Scientist: The target is a co-chaperone DjlA N-terminal domain-containing protein from Alphaproteobacteria: MGDPQDNSQALFGPITAEKKSGFSMQELVTEFPDHPNDWSIPEAFLCLILSAAFADGRIAEQEQEEIRALSHRSRTLKNLDQNELAQVNRIVLKRRADRPDWLAEACEALPKDMHLAVFAHCLDIALADGVLVPSEAEFLEKLIGLLTITEEEAKLITKVISLKNRF

The starting binder is a nanobody, numbered sequentially rather than by an antibody scheme: EVQLVESGGGLVQPGGSLRLSCAASGFTFEFYPMSWVRQAPGKGLEWIGRINHEDNPKYNPSLKSLVTISRDNSKNTLYLQMNSLRAEDTATYYCARRDSGYSGLDYWGQGTTVTVSS

What does the site look like?

Colleague: All structures and binding outcomes here are computed, not measured. In CDR1, binder Phe31 forms a backbone hydrogen bond with target Ile41, while binder Tyr32 and Pro33 lie along the target's Asp38 to Pro42 stretch. Binder Arg50 and Arg98 form salt bridges with target Asp38 and Glu43, respectively. The framework covers the target's hydrophobic Met25, Leu28 and Phe32.

Scientist: Is it true that R98L/S103M would leave binding unaffected?

Colleague: No, predicted binding drops sharply, so the starting design remains our reference, the best so far. In CDR3, leucine cannot reproduce Arg98's salt bridge to target Glu43 or its hydrogen bond to the target's Asp38 backbone. Binder Ser103 has no stable contact to lose. The mutant cannot be placed reliably, so blaming those bonds is only an inference.

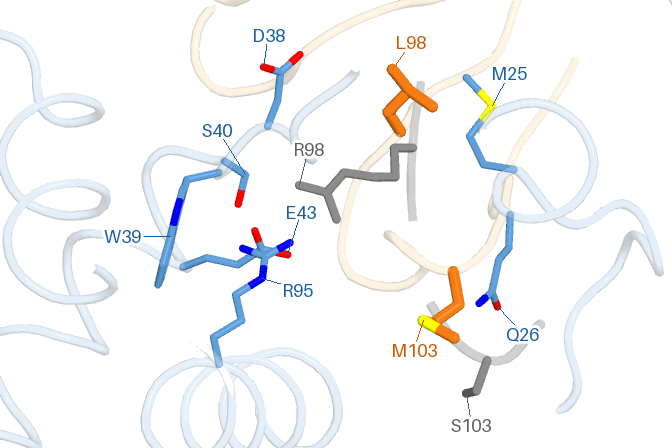
R98L/S103M near target Asp38, Glu43 and Arg95, with old side chains gray, new ones orange and target residues blue. Each close-up shows one of several predicted models, with close polar atoms joined by dashes; only those that persist from model to model count as bonds in the text.

Scientist: Briefly: Y32R/K58N and binding?

Colleague: It greatly impairs predicted binding. In the reference, binder Tyr32 rests against target Ser40 and Pro42, while Lys58 in CDR2 grazes target His35. A flexible, charged arginine may replace that ring poorly, but there is no dependable pose to confirm this.

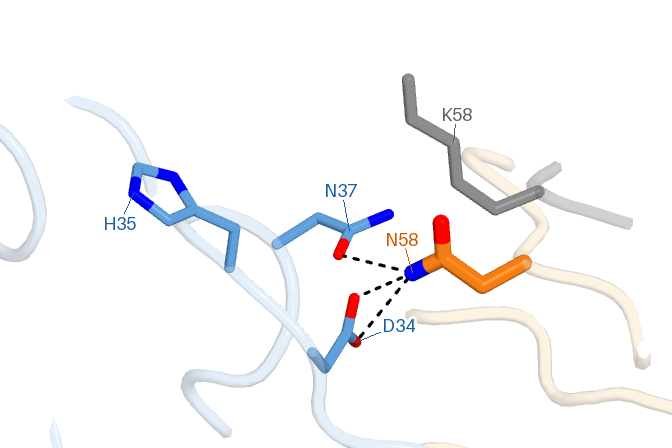
K58N beside target Asp34, His35 and Asn37.

Scientist: Does P33H/R98F give better affinity than the reference has?

Colleague: No, far poorer predicted affinity. Phenylalanine cannot keep the salt bridge to target Glu43, and histidine puts a larger, polar ring where binder Pro33 meets target Asp38, Trp39 and Ser40. Either could matter, and the mutant's placement is too uncertain to tell.

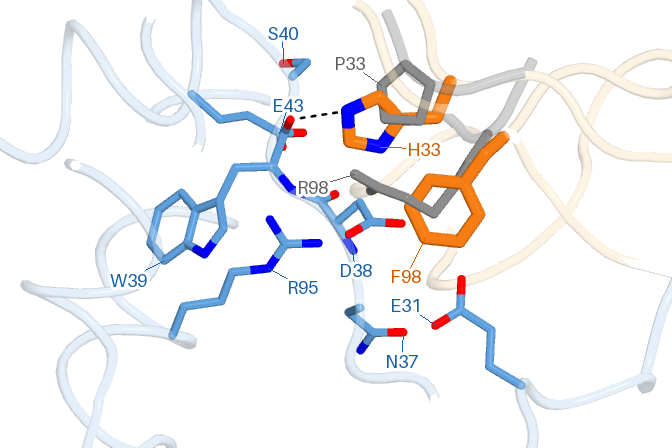
P33H/R98F with target Asp38, Trp39, Ser40 and Glu43.

Scientist: Say we engineer D99L/D106S into the binder. Gain, loss, or no real change?

Colleague: A predicted gain, and this mutant becomes the reference. In CDR3, Asp99 only brushes target Gln87, whereas Leu99 packs against target Met25 and His35. Binder Ser106 gives up Asp106's hydrogen bond to the target's Met25 backbone, but the framework gains contacts with target Phe32 and Asp34. Shedding two negative charges near a hydrophobic patch plausibly helps, though neither substitution is isolated.

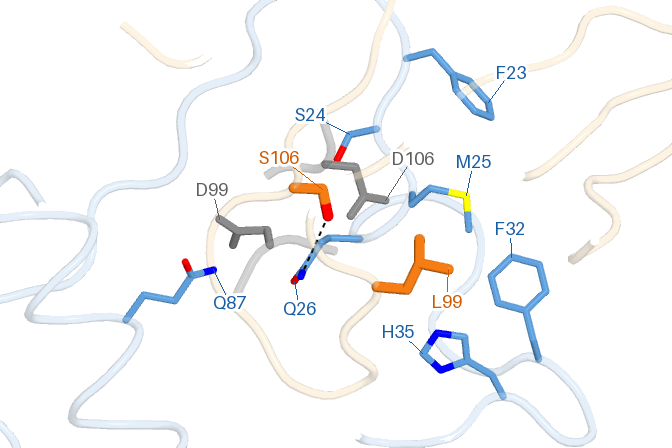
D99L/D106S among target Met25, Gln26, His35 and Gln87.

Scientist: Would F31V/G101R leave binding unaffected?

Colleague: No, binding is expected to fall steeply. Binder Phe31 nestles against target Ile41, Pro42 and Thr76, a space valine may be too short to fill. Binder Gly101 scarcely reaches target Thr30, and arginine there adds bulk and charge to CDR3. No trustworthy pose emerges to separate these explanations.

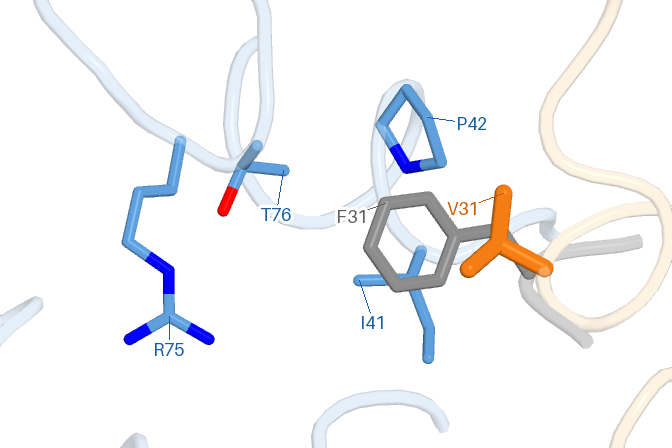
F31V beside target Ile41, Pro42 and Thr76.

Scientist: In brief, Y32L/L105Q and binding?

Colleague: It impairs predicted binding. Binder Leu32 keeps target Pro42 but loses Ser40. Binder Gln105 makes only glancing contacts, replacing Leu105's packing on target Glu18 and backbone hydrogen bond to target Gln87. The binder also shifts, breaking its Phe31 backbone bond to target Ile41, which suggests a looser CDR1.

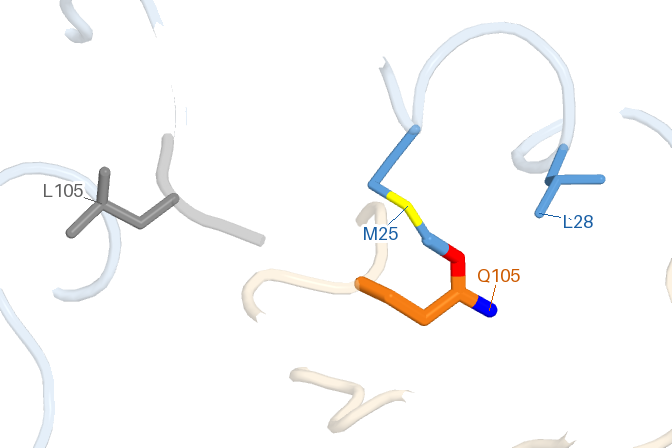
L105Q near target Met25 and Leu28, with the old binder laid onto the new pose.

Scientist: Does R50K/L99Y give better affinity than the reference?

Colleague: No, much poorer computed affinity. In CDR2, Lys50 still touches target Asp38 but lacks Arg50's salt bridge, so arginine's reach and shape may matter beyond its charge. As the pose moves, binder Tyr99 meets target Glu84, Gln87 and Val88 instead of Met25 and His35, and some framework contacts go. Either substitution could be responsible.

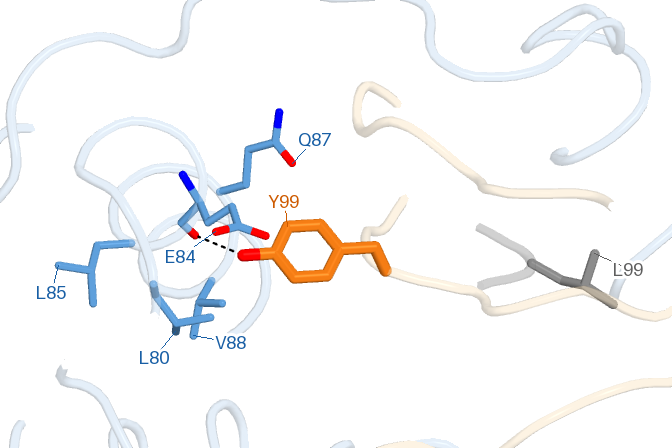
L99Y near target Glu84, Gln87 and Val88, with the old binder superimposed on the new pose.

Scientist: Suppose we introduce Y32N/R98G. Gain, loss, or no real change?

Colleague: A large predicted loss. Binder Asn32 only skims target Pro42 and Leu80, without tyrosine's packing. Binder Gly98 loses both the salt bridge to target Glu43 and the contact with target Ile91. The nanobody adopts a different pose, perhaps because two large supporting side chains vanish together.

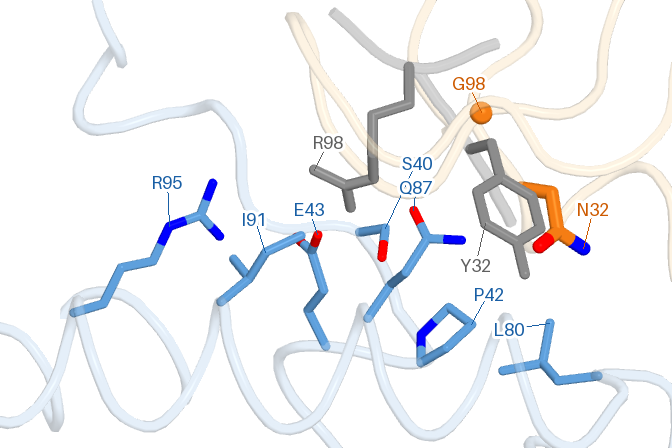
Y32N/R98G with target Pro42, Glu43, Leu80 and Ile91.

Scientist: Is it true that Y32F/P33I would make no difference to binding?

Colleague: No, predicted binding drops. Binder Phe32 keeps target Pro42 and trades Ser40 for Asn79 and Leu80, while binder Ile33 lacks proline's contact with target Trp39. The pose shifts and binder Phe31 loses its backbone bond to target Ile41, which may outweigh the new contacts.

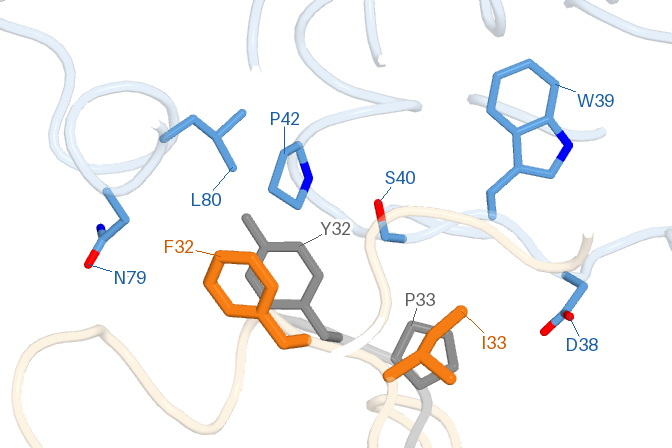
Y32F/P33I among target Trp39, Ser40, Pro42 and Leu80.

Scientist: Briefly: S100E/L105I and binding?

Colleague: Essentially no predicted effect, so the reference stays. Binder Glu100 reaches target Ile91, where Ser100 has no lasting contact. Binder Ile105 loses the packing on target Glu18 but keeps the backbone bond to target Gln87. Although the pose shifts, these changes may be minor or may cancel.

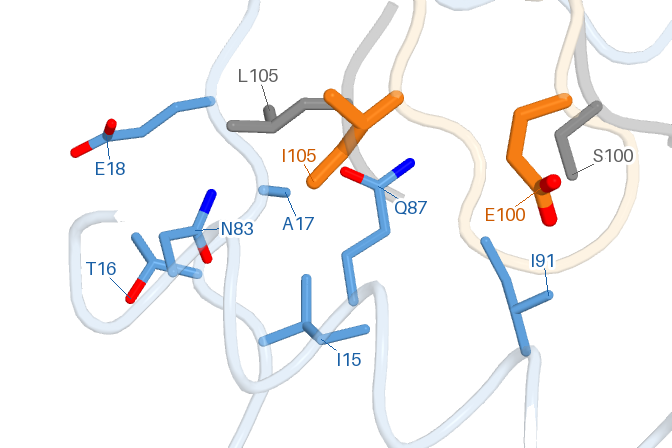
S100E/L105I with target Glu18, Gln87 and Ile91.

Scientist: Does Y32F/K58Y give better affinity than the reference has?

Colleague: Yes, better predicted affinity, and both substitutions carry forward. Binder Phe32 keeps tyrosine's contacts with target Ser40 and Pro42, suggesting the hydroxyl is dispensable. Binder Tyr58 lies against target His35, whereas Lys58 meets target Pro36. In the adjusted pose, binder Arg50 and Asn52 gain hydrogen bonds to target Asn37, though some framework packing is lost. A ring against histidine may help, but its contribution is not isolated.

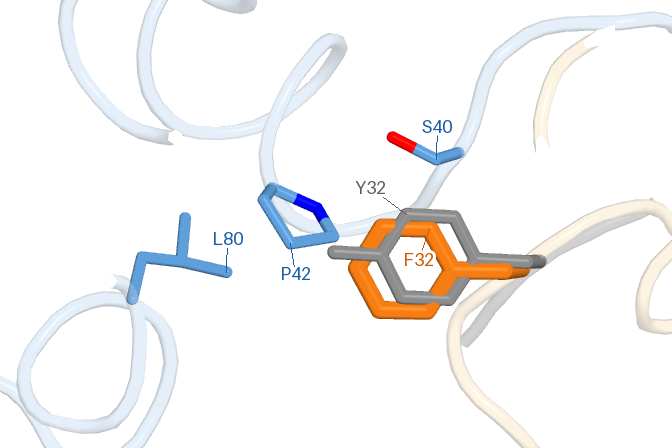
Y32F beside target Ser40, Pro42 and Leu80.

Scientist: Say we engineer in P33F/S103G. Gain, loss, or no real change?

Colleague: A heavy predicted loss. Binder Phe33 touches target Asp38, Trp39 and Ser40 just as proline does, so those contacts don't explain it. However, binder Gly103 lacks Ser103's backbone bonds to target Gln87 and Arg90, and binder Phe31 slips from its bond with target Ile41. The bulky ring may displace CDR1, or glycine may loosen CDR3.

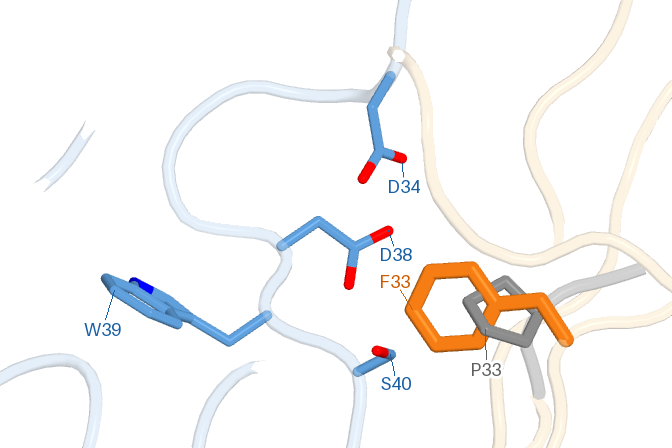
P33F beside target Asp38, Trp39 and Ser40.

Scientist: Would P33I/R98Q leave binding unaffected?

Colleague: No, predicted binding rises, making this the reference. Binder Ile33 retains proline's contacts with target Asp38, Trp39 and Ser40. Binder Gln98 hardly touches the target and forfeits the salt bridge to its Glu43, so that bridge is not essential. The pose shifts, with binder Thr28 hydrogen bonding to target Asn79 and binder Phe31 reaching target Met114. Removing a positive charge near target Arg95 might help, but the other mutants lacking binder Arg98 fare badly, and P33I also appears in a weaker mutant. The benefit seems to depend on context.

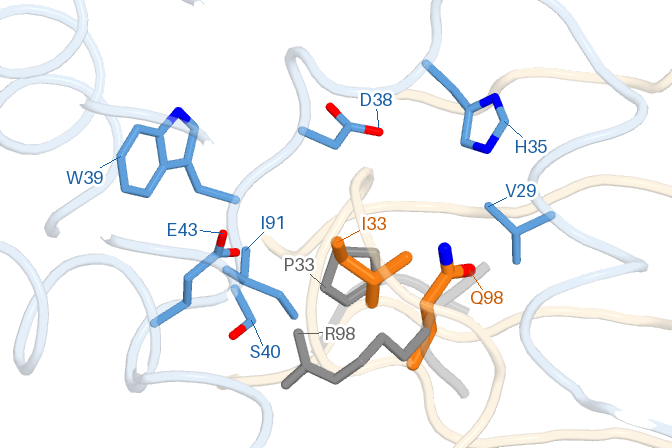
P33I/R98Q among target Asp38, Trp39, Ser40 and Glu43.

Scientist: In short, R97K/S106R and binding?

Colleague: It severely impairs predicted binding. Binder Lys97 keeps the salt bridge to target Glu84 but lacks Arg97's hydrogen bond to the target's Asn79 backbone. Binder Arg106 rests on target Asn83, abandoning serine's hydrogen bond to target Glu84. This acidic spot apparently rewards geometry more than extra positive charge.

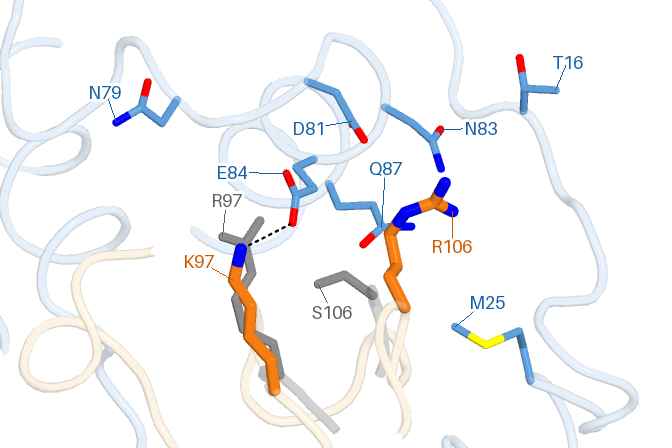
R97K/S106R with target Asn79, Asn83 and Glu84.

Scientist: Does F32G/S103G give better affinity than the reference?

Colleague: No, far poorer modelled affinity. Glycine erases binder Phe32's packing against target Pro42, Asn79 and Leu80, and neighbouring binder Thr28 and Phe31 lose their backbone bonds to the target. Binder position 103 makes only marginal contact either way. The missing ring is the likelier cause, although added CDR3 flexibility could contribute.

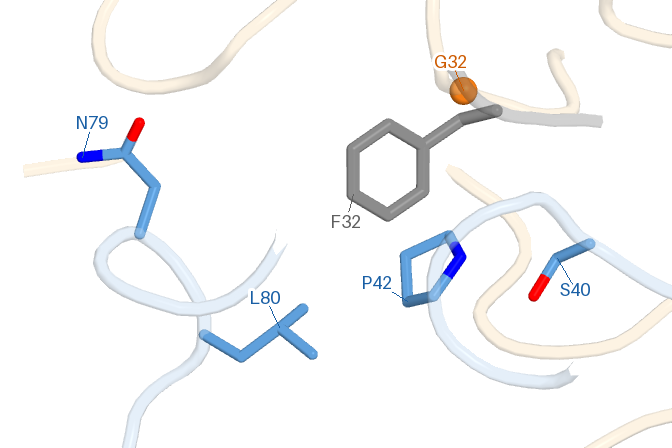
F32G beside target Pro42, Asn79 and Leu80.

Scientist: Which design comes out best overall?

Colleague: The one carrying Y32F/P33I/K58Y/R98Q/D99L/D106S, predicted to bind far better than the start, with a confidently modelled interface: EVQLVESGGGLVQPGGSLRLSCAASGFTFEFFIMSWVRQAPGKGLEWIGRINHEDNPYYNPSLKSLVTISRDNSKNTLYLQMNSLRAEDTATYYCARQLSGYSGLSYWGQGTTVTVSS

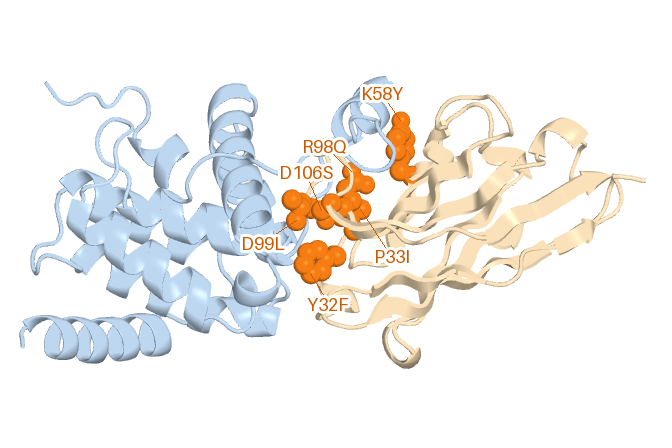
The final complex, with the target pale blue, the binder pale orange and side chains that differ from the start as orange spheres.

Scientist: So what does this target want from a binder?

Colleague: The predictions favor aromatic rings at binder positions 31 and 32 around target Pro42, and proline or isoleucine at binder position 33 against target Trp39. They also favor preserving binder Phe31's backbone bond to target Ile41, whose loss repeatedly accompanies poorer outcomes.

In CDR2, they favor Arg50 facing target Asp38 and Tyr58 against target His35. In CDR3, Arg97 and a small, polar Ser106 engage target Glu84, while hydrophobic Leu99 ends up against target Gln87 and Val88. Neutral Gln98 suits the binder alongside its Ile33. Hydrophobic framework residues cover target Met25, Leu28 and Phe32.

The predictions discourage removing the CDR1 rings, putting an aromatic at binder position 33, swapping binder Arg50 or Arg97 for lysine, or placing glycine at binder position 103. Every mutant pairs two substitutions, so each of these preferences remains an inference.